Nanobody variants against a bacterial avidin family protein

The target, a bacterial avidin family protein: MWVGTWHNQYGSRLTITDESDHRIQGSFRTALGDSAFAGEEAEISGIHQGECITFNFSTSSATGESICSFTGLLREGKLQTLWHVVSDSAVKPPAPGEQAQLMKLPWAHAVLTNADTFTRDS

The starting nanobody: EVQLLESGGGEVQPGGSLRLSCAASGFTVSTYRVSWYRQAPGKQREWVSWITKSGDTDYAESVKGRFTISRDNAKNTLYLQMSSLRAEDTAVYYCAKVRSSRKNMILKDEDFVWGQGTLVTVKP

Predicted structure:
Amino acid sequence: MWVGTWHNQYGSRLTITDESDHRIQGSFRTALGDSAFAGEEAEISGIHQGECITFNFSTSSATGESICSFTGLLREGKLQTLWHVVSDSAVKPPAPGEQAQLMKLPWAHAVLTNADTFTRDS
Amino acid sequence: EVQLLESGGGEVQPGGSLRLSCAASGFTVSTYRVSWYRQAPGKQREWVSWITKSGDTDYAESVKGRFTISRDNAKNTLYLQMSSLRAEDTAVYYCAKVRSSRKNMILKDEDFVWGQGTLVTVKP
């Protein structure tokens, strides 16, 4: 049901390699393909129950640390998800002549939420 | 400053072909991943195809084998050659470029620069 390759509405790839024991393992690769993220792939893990699923991954980069999580439902061949990204910090735009700094984010600015729809590749 | 202008849409019979063009200005198409998306009436905008700076391509499963993405770096133009068109290919087609390289791995519509779109209608 879950094992396979999926793409969301932006072309990002979700690859699920294992669904045994109500668990999810695999990887996520963003459609963001510029030089900063070229070839980047994050390991996902999660759980499933019936046609419900959740999976998450973490990222670490010059822009800080974050966790991305998805909770979704499979209907009519589409995996519809809500996702959250929680970020520990962000780069403060530098003044002219200054270096960029990482600044810890307060809760009010740390979380982004939206929706993705994944369609299975055959 | 960054602009994308699609053209080449129109009405076509099932089984027909069209070539869409996307003229880019304000950036060089060969240095970014550039993409085609489409939005049918009442539906979410969906990915169709992309081409990387190295020339690698990929396609949504629904168009694989029927559509071909390419670019002309001298003209700074992206193309989508569509063949074996079906009624379900009816949509407004957009070209797009990611606006920022330093976001997390999750994309949103505001991470892209979008063209205005070109309408493709495949008659029933």
């Amino acid at each position: 049901m879950w094992v396979g390759t999926w793409h969301n509405q932006y072309g990002s790839r979700l690859t699920i390699t294992d669904e045994s024991d109500h668990r999810i393992q695999g990887s996520f690769r963003t459609a963001l393909g510029d030089s900063a993220f070229a070839g980047e792939e994050a390991e996902i893990s999660g759980i499933h129950q019936g046609e419900c699923i959740t999976f998450n991954f973490s990222t670490s980069s010059a822009t800080g640390e974050s966790i991305c999580s998805f909770t979704g439902l499979l209907r009519e061949g589409k995996l519809q998800t809500l996702w959250h990204v929680v970020s520990d910090s962000a780069v403060k735009p530098p003044a002219p002549g200054e270096q960029a700094q990482l600044m810890k984010l307060p809760w009010a600015h740390a979380v982004l939420t939206n929706a993705d729809t994944f369609t299975r590749d055959s | 400053e960054v602009q994308l202008l699609e053209s080449g849409g129109g009405e076509v019979q099932p089984g027909g072909s069209l070539r869409l063009s996307c003229a880019a200005s304000g950036f060089t198409v060969s240095t970014y991943r550039v993409s085609w998306y489409r939005q049918a009436p009442g539906k979410q905008r969906e990915w169709v195809s992309w081409i990387t700076k190295s020339g690698d391509t990929d396609y949504a499963e629904s168009v694989k084998g029927r559509f071909t993405i390419s670019r002309d770096n001298a003209k700074n133009t992206l193309y989508l050659q569509m063949s074996s068109l079906r009624a379900e290919d009816t949509a407004v087609y957009y070209c797009a470029k990611v606006r920022s390289s330093r976001k997390n791995m999750i994309l949103k519509d505001e991470d892209f620069v979008w063209g205005q779109g070109t309408l493709v209608t495949v008659k029933p």

The site includes target strand residues Phe28, Phe57, Cys68, Phe70, Trp83 and Val85, with loops carrying Tyr10, Thr30 to Asp34, and Phe37. All structures and binding outcomes here come from prediction rather than measurement. Residues are numbered sequentially along each chain, not by an antibody scheme. Each design is compared with the parent sequence, the best one up to that point.

F112G, in the binder's CDR3 loop, makes the modelled interaction far weaker. Binder Phe112 rests against target Tyr10, and glycine has no side chain to replace the ring. The variant cannot be placed reliably, so the lost aromatic contact is an inferred cause.

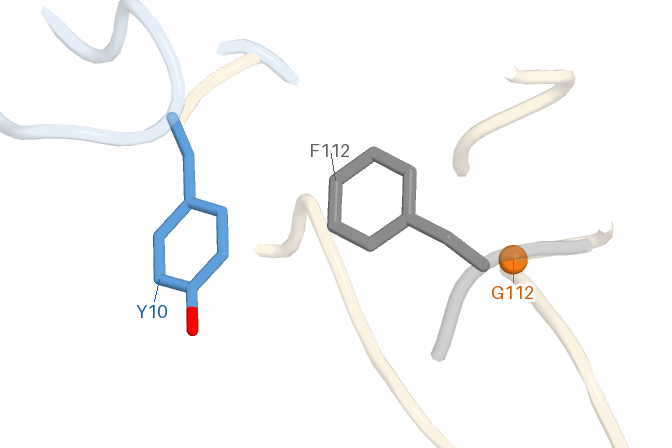
F112G laid onto the parent's pose near target Tyr10, with the old side chain gray, the new residue orange and the target blue. Throughout, dashed lines are the polar contacts of just the one model drawn; the text counts only contacts that most of the models share.

Together, S101A, K103F, I106F and K108T are predicted to weaken binding. In the parent, binder Ile106 sits in the hydrophobic strand pocket, Lys108 meets target Trp83 and Leu112, and the other two positions graze target Phe37. Phenylalanine may crowd the pocket, but no dependable structure is available to show this.

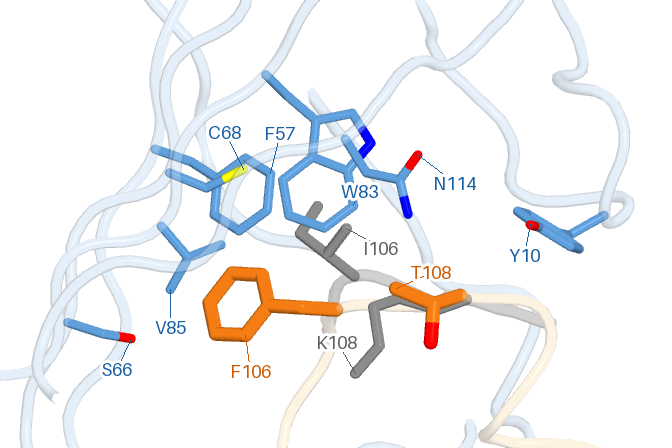
I106F and K108T with target Phe57, Cys68, Trp83 and Val85.

With R102L, M105L, L107W and K108S, the modelled interaction gets much weaker. Binder Met105 originally reaches target Phe28, Phe57 and Thr59, while Leu107 lies against target Tyr10 and Ala31. A branched leucine or bulky tryptophan could fit these spaces poorly, though the variant's placement is uncertain and no substitution is isolated.

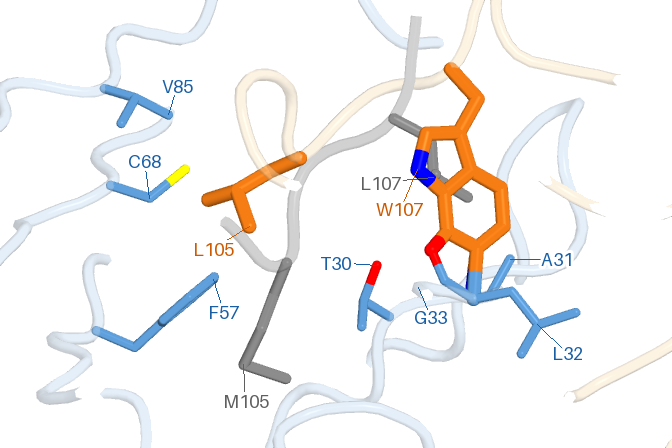
M105L and L107W with target Thr30, Ala31, Leu32 and Phe57.

The pair M105I and L107I also weakens predicted binding sharply, leaving no trustworthy pose. Both side chains stay hydrophobic, which suggests that shape matters. Isoleucine branches next to the backbone, and might disturb either the backbone hydrogen bond from binder position 105 to target Thr30 or the fit of position 107 against target Tyr10.

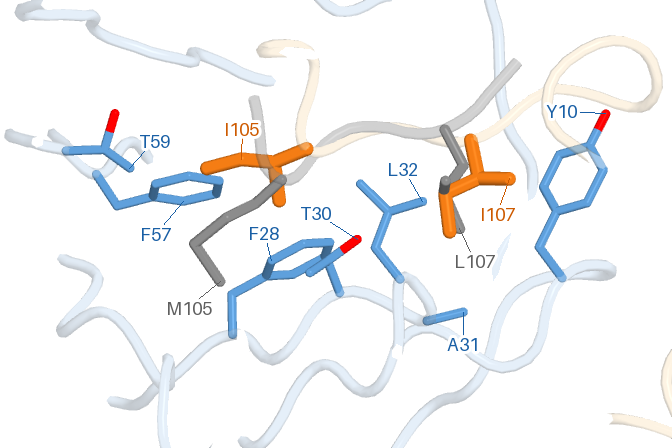
M105I and L107I with target Tyr10, Phe28, Thr30 and Phe57.

R102S with I106V is predicted to strengthen binding. The smaller valine gives up target Phe28 but keeps the rest of the pocket, and serine, like the arginine before it, only brushes target Phe37. Binder Leu107 gains target Leu32, while Lys108 loses target Trp83. The loop may settle more comfortably, or benefit from shedding a charge. Both substitutions enter the parent sequence.

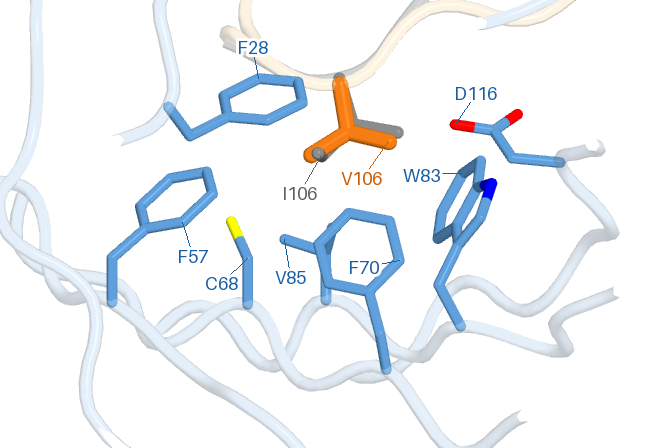
I106V among target Phe28, Phe57, Phe70 and Trp83.

The modelled interaction gets weaker with K103R, V106I, K108R and D109E. Isoleucine regains target Phe28, binder Arg103 reaches target Ala90, and position 108 shifts from target Leu112 to Trp83. Binder Glu109 keeps the backbone hydrogen bond to target Tyr10 but lacks aspartate's side-chain bond. The added contacts do not yield a better design, and the source of the penalty is unresolved.

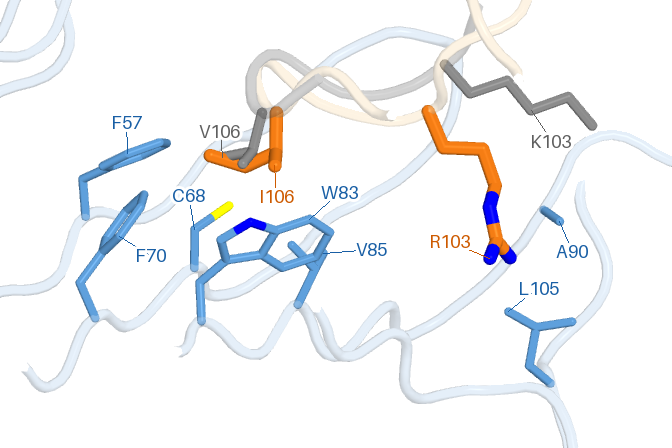
V106I and K103R with target Phe57, Trp83, Val85 and Ala90.

S102Y and L107M leave predicted binding about the same. Methionine covers target Tyr10, Ala31 and Leu32 as leucine does, plausibly because its flexible chain adapts to that surface. The tyrosine only skims target Leu32 and Phe37. Neither substitution is kept.

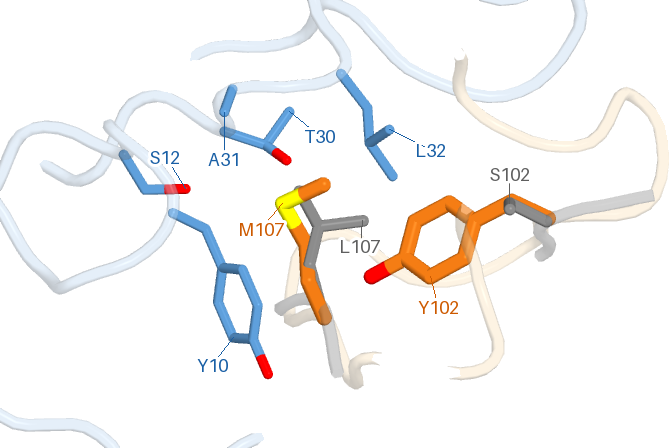
L107M and S102Y with target Tyr10, Ala31 and Leu32.

In CDR2, W50Y makes little difference to the modelled interaction. Binder Trp50 touches target Gly11 and Ala31, whereas tyrosine finds no lasting partner. The large ring's contacts therefore seem dispensable, and the parent sequence stands.

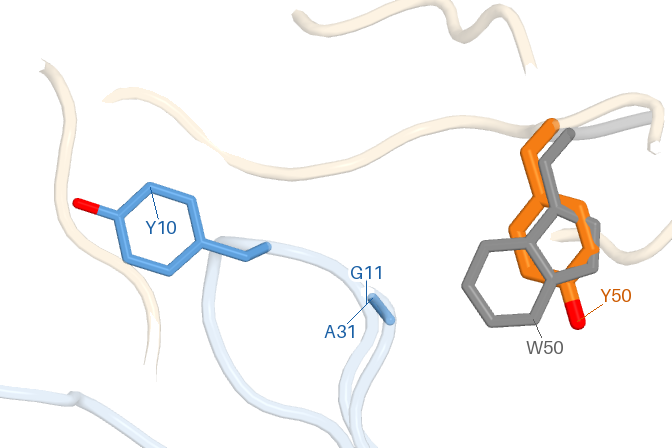
W50Y near target Tyr10, Gly11 and Ala31.

Combining W50Q with K108N leaves predicted binding essentially level. Glutamine makes only glancing contact where tryptophan lay. At binder position 108, asparagine trades target Leu112 for contact with Trp83 and a hydrogen bond to Asn114. These changes may cancel or may each be minor, and they are not carried forward.

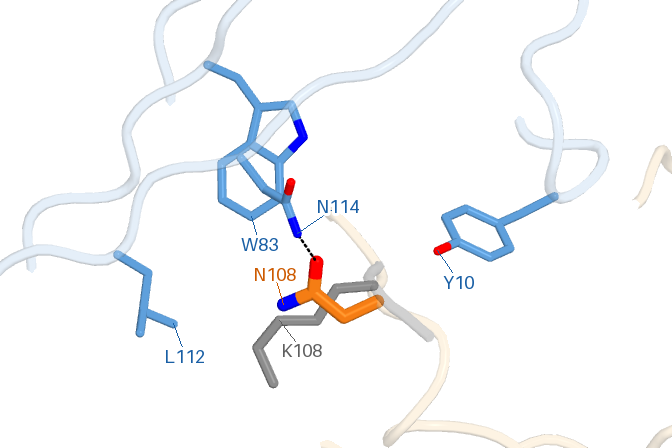
K108N with target Trp83, Leu112 and Asn114.

V98P is predicted to weaken binding. Proline retains valine's contact with target Leu32 and adds Asp34, so the local contacts do not explain the decline. Its constrained backbone and missing amide hydrogen may be unfavorable at the base of CDR3.

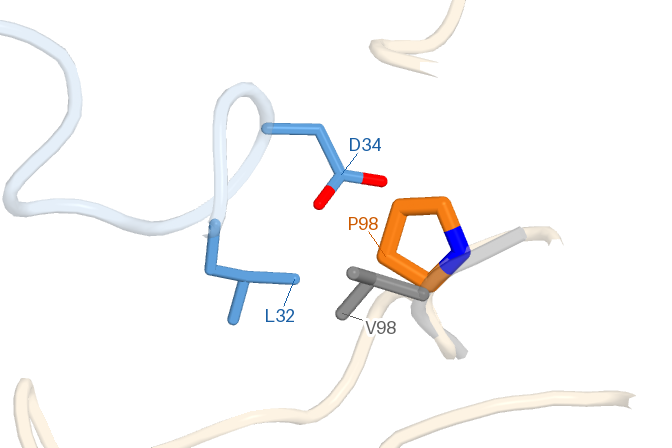
V98P beside target Leu32 and Asp34.

A far weaker modelled interaction follows from K53R, S54Q, S102D and L107I, and the binder has no reliable placement. The first three positions lie at the fringe in the parent, whereas Leu107 is seated against target Tyr10, Ala31 and Leu32. Both designs containing Ile107 fare badly, which casts suspicion on it without isolating it.

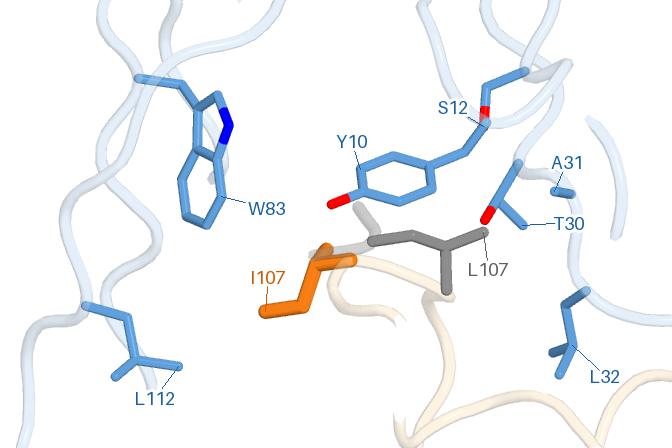
L107I with target Tyr10, Ala31, Leu32 and Trp83.

R33S plus F112Y greatly weakens predicted binding. Binder Arg33 hydrogen bonds to the backbone of target Ala31, probably beyond serine's reach, and the tyrosine adds a hydroxyl to the ring that meets target Tyr10. With no credible pose, either change could be responsible.

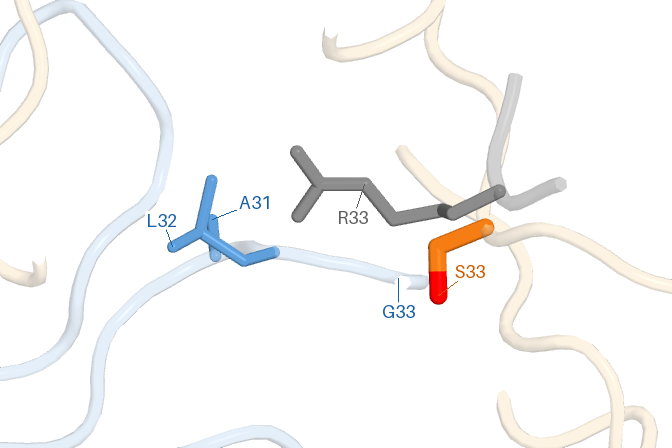
R33S near target Ala31, Leu32 and Gly33.

On its own, F112P makes the modelled interaction much weaker, and the complex is again poorly defined. Proline and glycine have very different backbone preferences, yet both remove the ring that meets target Tyr10. That shared loss is the simplest explanation.

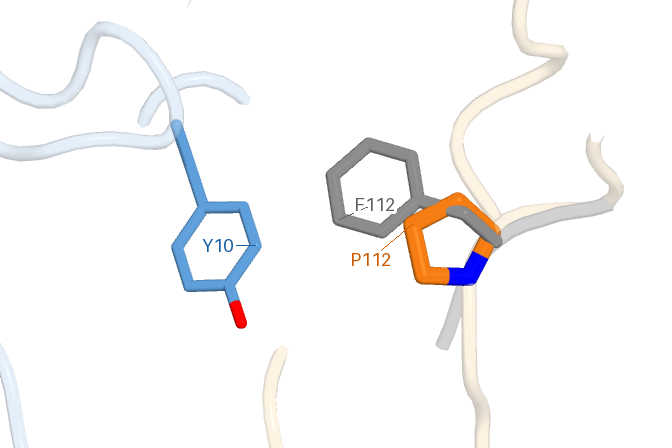
F112P laid onto the parent's pose beside target Tyr10.

In CDR1, Y32H strengthens the modelled interaction. Binder Tyr32 has no consistent target contact, while histidine lightly touches target Asp34, and neighboring binder Arg33 shifts its packing from target Ala31 to Gly33. A smaller polar ring may suit the acidic side chain, although so faint a contact is only a partial explanation. His32 joins the parent sequence.

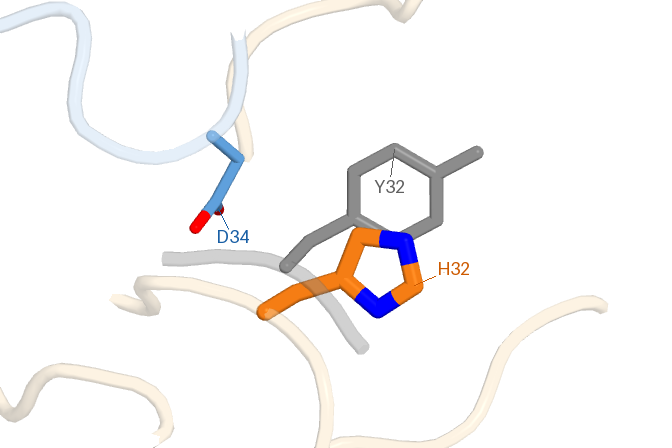
Y32H beside target Asp34.

T52D, S102V, V106L and D109E are together predicted to strengthen binding. Leucine reaches target Phe28 while keeping valine's pocket contacts, and binder Asp52 and Val102 remain peripheral. Position 109 loses its side-chain hydrogen bond to target Tyr10, binder Gln44 loses its bond to target Thr117, and binder Trp50 leaves target Gly11 and Ala31. Better pocket filling may outweigh these losses. Isoleucine also reaches Phe28, however, so any advantage would presumably lie in leucine's shape. All four substitutions are carried forward, with the credit shared.

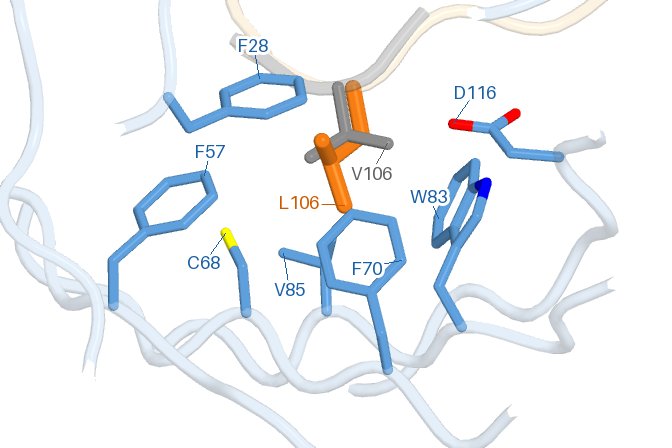
V106L among target Phe28, Phe57, Cys68, Phe70 and Trp83.

With H32Y, M105F, L106I and K108R, the modelled interaction gets weaker. Binder Phe105 adds target Phe28, Glu40 and Ala42 to methionine's contacts, but position 106 loses Phe28. Binder Tyr32 meets target Asp34 as histidine does, and Arg108 gains target Trp83. The adjacent side chains at 105 and 106 may compete for space, and undoing the favorable Y32H may also contribute. The parent sequence is retained.

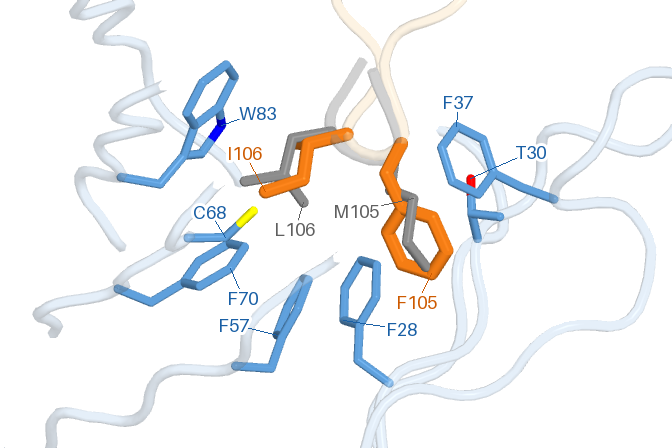
M105F and L106I with target Phe28, Thr30, Phe57 and Trp83.

The best design overall carries Y32H, T52D, R102V, I106L and D109E relative to the start. Its predicted binding is far stronger, and its interface is modelled with moderate confidence.

Its sequence is: EVQLLESGGGEVQPGGSLRLSCAASGFTVSTHRVSWYRQAPGKQREWVSWIDKSGDTDYAESVKGRFTISRDNAKNTLYLQMSSLRAEDTAVYYCAKVRSSVKNMLLKEEDFVWGQGTLVTVKP

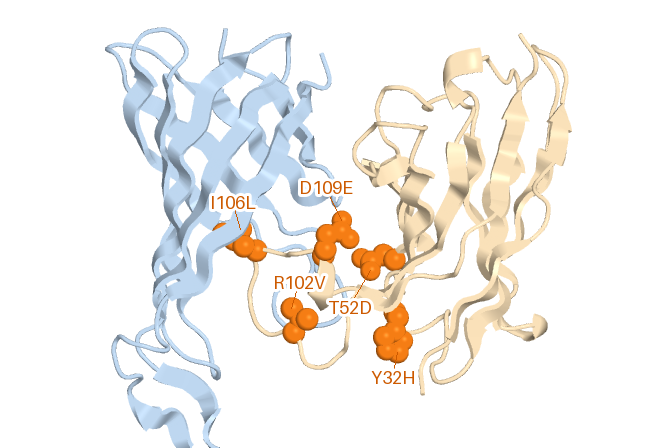
The final complex, with the target pale blue, the binder pale orange and side chains that differ from the start as orange spheres.

The predictions favor a binder whose CDR3 fits hydrophobic side chains into the target's strand pocket and around target Tyr10. The preferred set is flexible Met105, with its backbone bonded to target Thr30; aliphatic Leu106 in the pocket; leucine or methionine at 107; and aromatic Phe112 against target Tyr10. In CDR1, they favor His32 beside target Asp34, with Arg33 retained against the backbone of target Ala31. Binder framework residues Tyr37 and Trp47 also contact target Tyr10 but are untested, while binder positions 50, 102 and 108 tolerate some variety.

The predictions argue against glycine or proline at binder position 112 and proline at 98. Less firmly, because these changes appear only in combinations, they disfavor replacing Met105 or Arg33, placing phenylalanine at 106, and using isoleucine or tryptophan at 107.